Mutations in a nanobody against a DUF4810 domain-containing protein

The target was a DUF4810 domain-containing protein from Gammaproteobacteria: MKRITLIALAISTLSGCVNVSESGYYWGDYSHSYYSYLQEPSKENISEHYEVLMSIVETSDIEKLKVPAGIYAELGYMHSKKGEYDAAIAFYNKEIELYPESTVLIGTLIKQLKEQTPTNQVTETNEQQS

The starting nanobody, numbered sequentially along its chain: EVQLVESGGGLVQPGGSLRLSCAASGVIVYTYDIGWFRQAPGKGREFVATHENSIVDDRTNYADSVKGRFTISRDNAGNSVYLQMNSLRAEDTAVYYCLFSRGSYYYPSLSKTYWGQGTQVTVSS

Computed backbone of the complex, before any changes:
């Protein structure tokens, strides 16, 4: 069974204790906020999910845990939807650094953002970058 | 370890320009509200400019005394924040501090505020 299911059973993190999956990851309220965000991407649900993602990054750092795969990628995606392409690329690079197996997939997302940059039309330089 | 290092201060004549920089390490600039404050001798620290950046909205504010003359900006590639100061006046003389701040509604204990060390700006003929 996926680690997300185990985290959903241990949702409470407000007591100053963190709940860690069997594989050693902190997921916090990810399952709840992700579901709400997907069902209705309201301003409130987007903001909540973003805070949950950032809390996973920050609590993992405090607890000396590896940030779970996909968390930096989701942060990158959310910044890209806001049009903050430099921030999106920075988060995508953190994903690749931590999970090099994602380089091809995440590199494709980075390339797409560079092609969409408002001041730069995709023309002369078609070098792939991760 | 978060570190903020201001630079770009100095002595300038009235009507001149300066660009302050705040280099950040240990954080991604876009995840924080950013700001500039200043403190003249014998006074409290006062607001100059902020850029509040949430994932859903942006908002930039300036003190009335600097509107039209100062511009806050940031550079994610260089992980830096800037304050462009034009048409400087004697009353702009102060130590300028950069600020990175993030509140959290759902995780209040993760709210963070960081101040730089300050850079002196002196406007004098």
């Amino acid at each position: 069974m996926k680690r997300i299911t185990l985290i959903a059973l241990a949702i409470s993190t407000l007591s100053g204790c963190v709940n860690v999956s069997e594989s050693g990851y902190y997921w916090g309220d990810y399952s709840h906020s992700y579901y709400s965000y997907l069902q209705e991407p309201s301003k409130e649900n987007i903001s909540e999910h973003y805070e949950v993602l950032m809390s996973i990054v920050e609590t993992s750092d405090i607890e000396k845990l590896k940030v779970p795969a996909g968390i930096y990628a989701e942060l990158g995606y959310m910044h890209s939807k806001k049009g903050e392409y430099d921030a999106a690329i920075a988060f995508y690079n953190k994903e690749i650094e931590l999970y090099p197996e994602s380089t091809v997939l995440i590199g494709t997302l980075i390339k797409q953002l560079k092609e969409q940059t408002p001041t730069n039309q995709v023309t002369e330089t078609n070098e792939q970058q991760s | 370890e978060v570190q903020l290092v201001e630079s770009g201060g100095g002595l300038v004549q009235p009507g001149g320009s300066l660009r302050l920089s705040c280099a950040a390490s240990g954080v991604i600039v876009y995840t924080y509200d950013i700001g500039w404050f200043r403190q003249a001798p014998g006074k409290g620290r006062e607001f100059v400019a902020t850029h509040e950046n949430s994932i859903v909205d942006d908002r930039t504010n300036y003190a009335d005394s600097v509107k039209g003359r100062f511009t806050i900006s940031r550079d994610n590639a260089g992980n830096s924040v800037y304050l462009q100061m034009n048409s400087l006046r004697a009353e702009d003389t102060a130590v300028y501090y950069c600020l990175f701040s993030r509140g959290s509604y759902y995780y209040p204990s993760l709210s963070k505020t960081y101040w730089g060390q300050g850079t002196q700006v002196t406007v004098s003929s």

All structures and outcomes below are a structural model's predictions, plausible but untested by experiment.

The first variant changed Ile55 to Tyr in the nanobody's CDR2 and Ser104 to Asn in CDR3. It ranked far lower than its parent, the starting design. Ile55 had nestled among target Ile46, Tyr50, Met78 and His79, while Ser104 had hydrogen-bonded to target Glu51. Tyrosine may have been too bulky for that largely nonpolar patch, but the model produced no reliable complex to inspect.

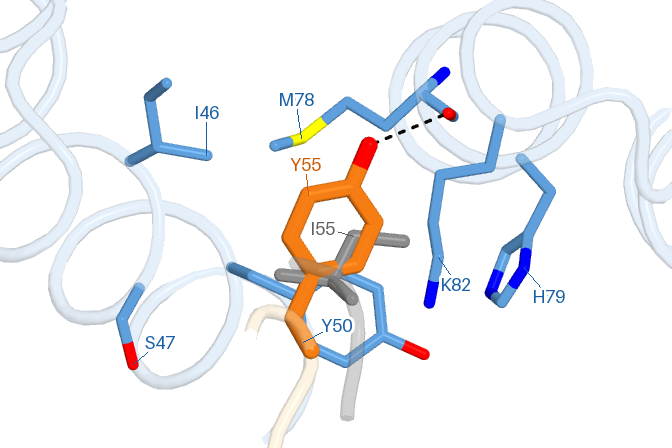
Ile55 to Tyr beside target Ile46, Tyr50, Met78 and His79, with the old side chain gray, the new orange and target residues blue. These views use one predicted model apiece and draw its polar contacts as dashes; a bond that most other predictions lack is treated as absent in the text.

Mutating Tyr105 to His and Tyr106 to His in CDR3 left predicted binding about unchanged, and the parent was kept. Position 105 lost its backbone hydrogen bond to target Glu51, while 106 kept its own but no longer lay against target Glu48. A new contact between binder Leu110 and target Glu58 may have compensated.

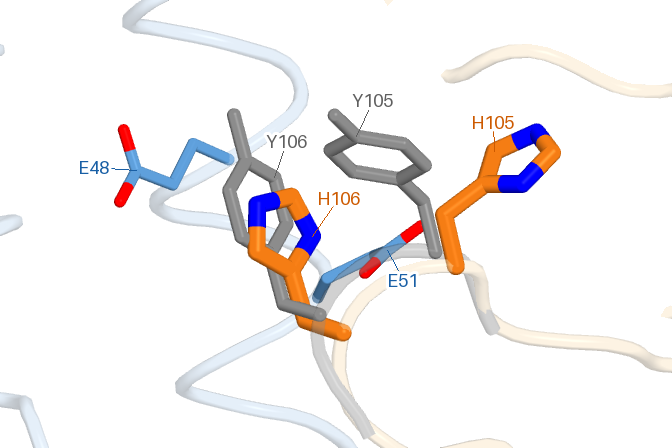
Tyr105 to His and Tyr106 to His near target Glu48 and Glu51.

Val56 to Ile in CDR2, with Tyr107 to Arg in CDR3, was predicted to impair binding. Isoleucine preserved valine's packing against target Lys43 and Ile46. Arginine, however, gave up tyrosine's hydrogen bond to target Asp29 and its seat on Glu51, Val52 and Ser55. Binder residues 104 to 106 also lost their hydrogen bonds to target Glu51, suggesting that Tyr107 had helped position the loop.

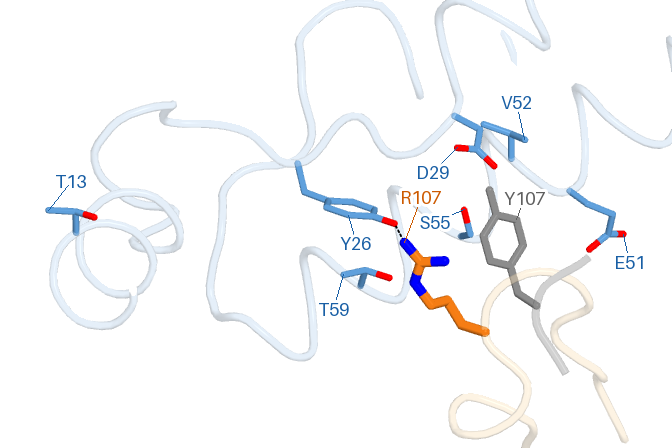
Tyr107 to Arg among target Tyr26, Asp29, Val52 and Thr59.

With Ser104 to Thr and Tyr107 to Ser, the nanobody was far less likely to bind, by the model. Its placement became uncertain. Serine probably could not cover target Val52 and reach Asp29 as tyrosine had, though threonine's added methyl may also have disturbed the hydrogen bond to target Glu51.

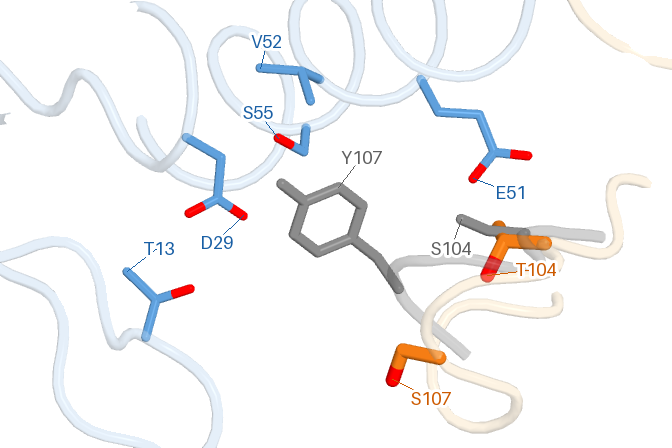
Ser104 to Thr and Tyr107 to Ser, overlaid on the parent's pose, near target Asp29, Glu51 and Val52.

Ser104 to Trp and Tyr105 to Arg improved predicted binding, and this variant became the parent. Tryptophan traded serine's hydrogen bond for broad packing along the target helix at Glu51, Met54, Ser55 and Glu58. Arginine kept the backbone bond to target Glu51 and added a salt bridge to Glu44, which also gained a hydrogen bond from binder Tyr106. Both a large ring and a positive charge plausibly suited this acidic helix with its exposed methionine.

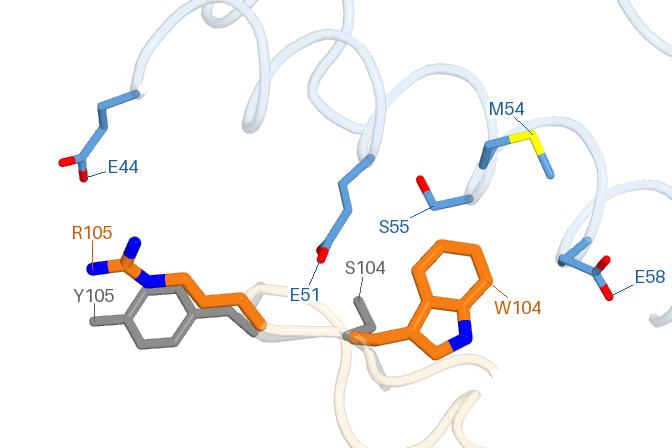
Ser104 to Trp and Tyr105 to Arg along target Glu44, Glu51, Met54 and Glu58.

Asp57 to Tyr in CDR2 and Arg102 to Lys in CDR3 were together predicted to be harmful. Tyr57 exchanged a salt bridge with target Lys43 for a backbone hydrogen bond to target Lys82. Lys102 lost the bridge to target Glu58, which binder Lys112 took over. Binder Arg74 and Arg105 also lost their bridges, so weaker charge pairing was a likely cause.

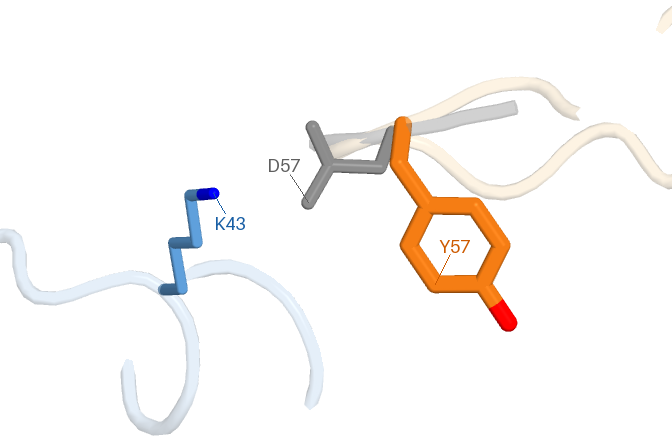
Asp57 to Tyr beside target Lys43.

The next variant combined Asn53 to Lys in CDR2 with Gly103 to Glu, Arg105 to Thr and Leu110 to Phe in CDR3, and ranked lower. Lys53 paired with target Glu84 but put a positive charge beside target Lys82, formerly a hydrogen-bond partner. Glu103 made no lasting contact, and Thr105 lost the bridge to target Glu44. Phe110 extended its packing from target Ser55 to Glu58, while CDR1 lost some packing. No single cause could be isolated.

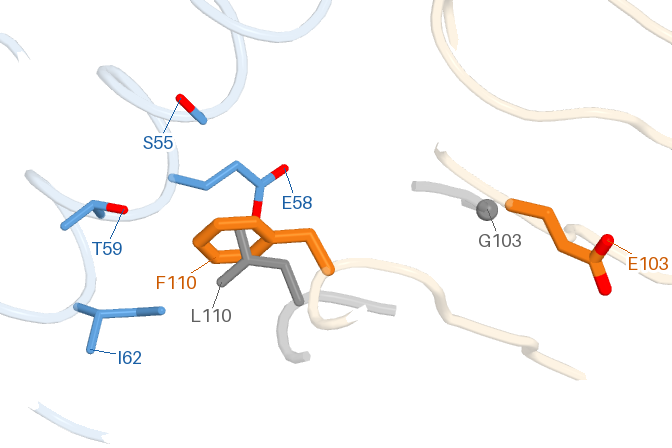
Leu110 to Phe and Gly103 to Glu with target Ser55, Glu58 and Ile62.

Tyr30 to Ser in CDR1, with Arg105 to Gly, was predicted to be harmless but was not carried forward. Serine only grazed target Glu84 and Ala87, where tyrosine had rested. Glycine kept the backbone bond to target Glu51, although the loop's bonds to target Glu44 disappeared. Those bonds thus seemed dispensable, hinting that Trp104 had mattered more in the earlier gain.

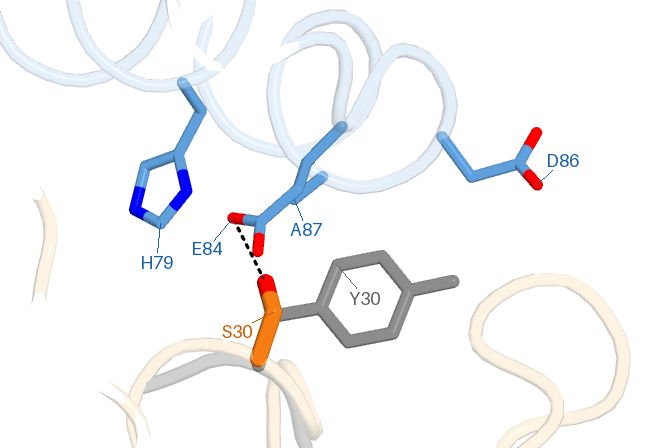
Tyr30 to Ser near target His79, Glu84 and Ala87.

Combining Ile55 to Ala, Arg102 to Ser, Tyr106 to Arg and Leu110 to Ser greatly reduced predicted binding. No dependable complex emerged. The smaller residues presumably sacrificed packing around target Met78 and Ser55 and the salt bridge to Glu58, while arginine replaced a ring that had lain on target Glu48 and Glu51.

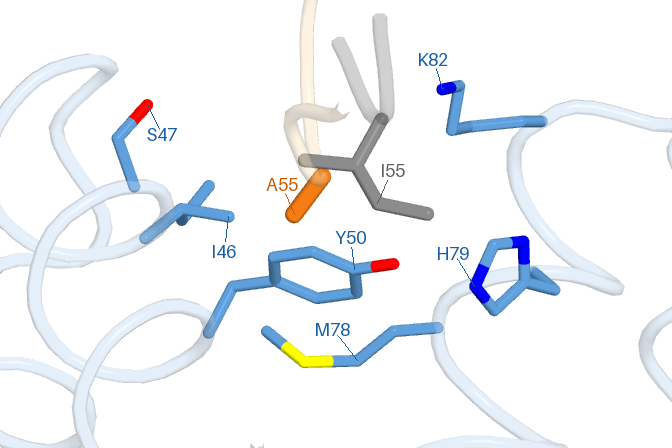
Ile55 to Ala facing target Ile46, Tyr50, Met78 and His79.

Tyr106 to Ala with Tyr107 to Trp ranked far lower than the parent. Ala106 lost its hold on target Glu44, Glu48 and Glu51, and neighboring binder Arg105 lost its bonds too. Trp107 still covered target Val52 and Ser55 but made no hydrogen bond to Asp29. An aromatic ring at 107 apparently could not secure this stretch alone.

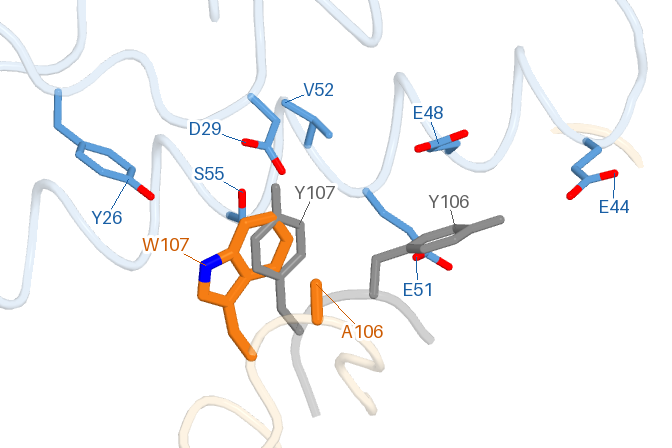
Tyr106 to Ala and Tyr107 to Trp near target Asp29, Glu48, Glu51 and Val52.

Tyr30 to Val and Val56 to Gln were predicted to be helpful as a pair, giving a new parent. Val30 retained contact with target Glu84 but not Ala87. Gln56 still lay against target Lys43 and Ile46 and added a hydrogen bond to Ser47, while binder Ile55 lost contact with target Ile46. Glutamine's length and polar tip may have suited this spot, though neither mutation was tested alone.

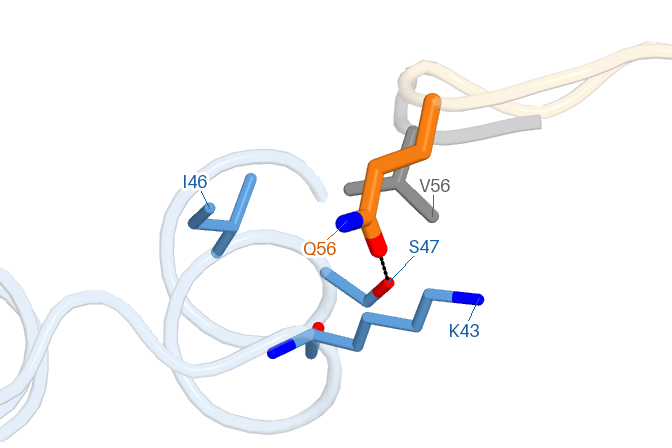
Val56 to Gln beside target Lys43, Ile46 and Ser47.

Arg102 to Gln and Tyr107 to Phe made binding far less likely, by the model, which could not settle on a placement. The mutations removed the charge that had paired with target Glu58 and the hydroxyl that had probably bonded to target Asp29. Either small chemical loss could have been costly.

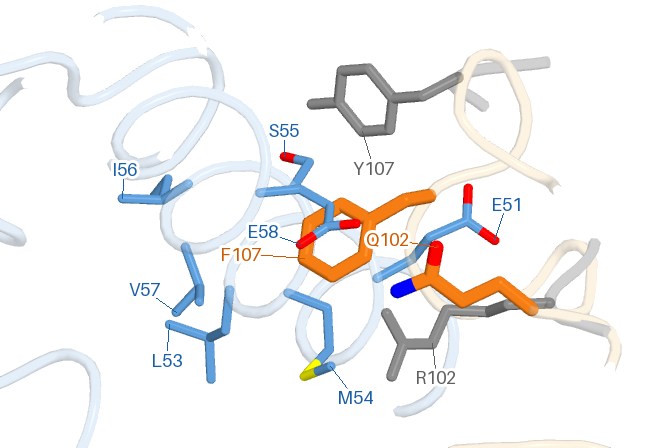
Arg102 to Gln and Tyr107 to Phe, overlaid on the parent's pose, along target Glu51, Ser55 and Glu58.

Ile28 to Ala in CDR1, with Ile55 to Gln, was predicted to impair binding severely. The variant's contacts could not be trusted, but Ile28 had rested on target Ala87, Ala90 and Phe91, and Ile55 on target Tyr50, Met78 and His79. Shrinking one and making the other polar probably weakened both hydrophobic contacts.

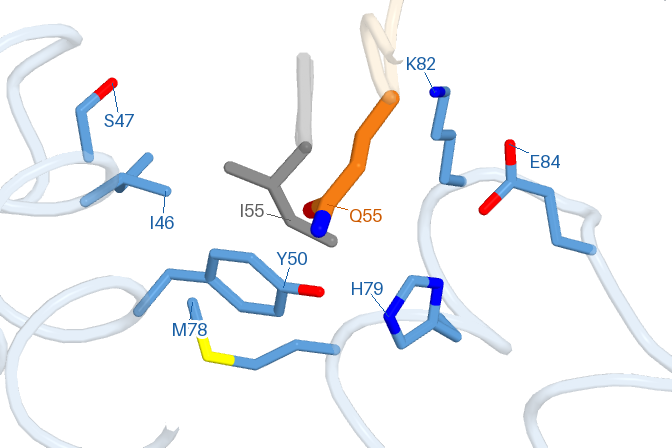
Ile55 to Gln, overlaid on the parent's pose, facing target Tyr50, Met78 and His79.

Asn53 to Ser and Arg59 to Phe in CDR2, with Ser109 to Arg and Ser111 to Thr in CDR3, ranked higher, and all were kept. Ser53 lost the hydrogen bond to target Lys82, Arg109 merely brushed target Gly16, and the other two made no lasting contact. These contacts did not explain the gain. The effect may have been indirect, since binder Arg102 now lay against target Met54, and binder Trp104 exchanged packing on target Ser55 for a hydrogen bond to Glu58.

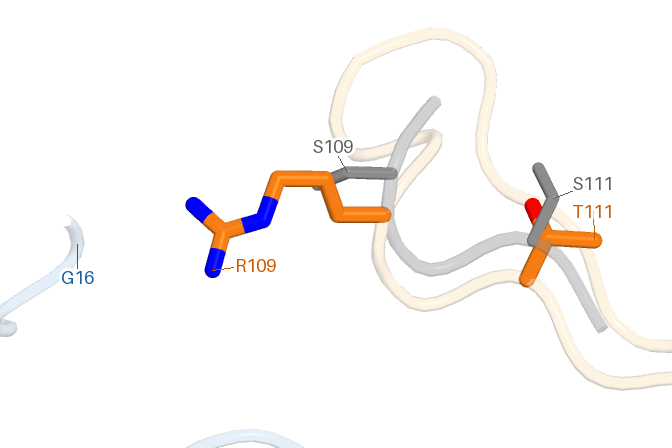
Ser109 to Arg and Ser111 to Thr with target Gly16.

Val30 to Ile in CDR1 and Asp58 to Gly in CDR2 sharply reduced predicted binding, leaving no credible complex. Val30 had touched target Glu84, and Asp58 had formed a salt bridge with target Lys82 despite lying near that glutamate. Since position 30 had accepted tyrosine, serine and valine, the likelier cause was glycine removing the bridge or loosening the loop.

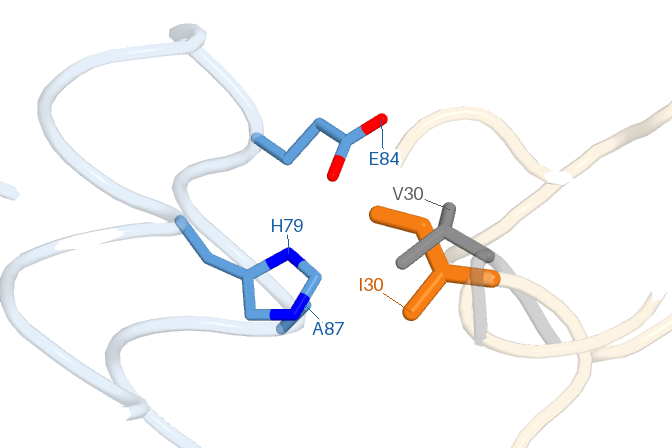
Val30 to Ile, overlaid on the parent's pose, near target His79, Glu84 and Ala87.

The best design carried Tyr30 to Val, Asn53 to Ser, Val56 to Gln, Arg59 to Phe, Ser104 to Trp, Tyr105 to Arg, Ser109 to Arg and Ser111 to Thr, and ranked far higher than the start: EVQLVESGGGLVQPGGSLRLSCAASGVIVVTYDIGWFRQAPGKGREFVATHESSIQDDFTNYADSVKGRFTISRDNAGNSVYLQMNSLRAEDTAVYYCLFSRGWRYYPRLTKTYWGQGTQVTVSS

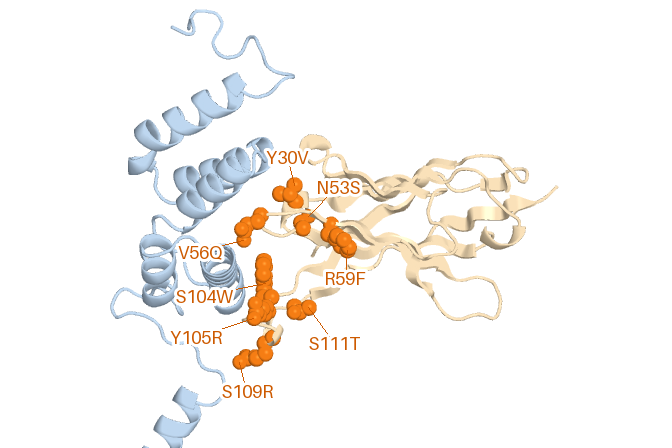
The final complex, with the target pale blue, the binder pale orange and mutated side chains as orange spheres.

Overall, the predictions favored hydrophobic packing flanked by complementary charges. Binder isoleucines at 28 and 55 covered the patches around target Phe91 and Met78. Binder Asp57 and Asp58 met target Lys43 and Lys82, while framework Arg74 and CDR3 Arg102 met target Glu84 and Glu58. Along the acidic helix, the model favored tryptophan at binder position 104, a ring at 106 with its backbone bonded to target Glu51, and tyrosine at 107 reaching target Asp29. Glutamine fitted at binder position 56, although its hydrogen bond was absent from the final complex, and positions 30 and 105 tolerated varied side chains.

The predictions argued against replacing binder Ile55, Arg102 or Tyr107, even with similar residues, and against removing the CDR2 aspartates. Every such variant ranked lower, but each carried other mutations too, so these individual preferences remained inferences.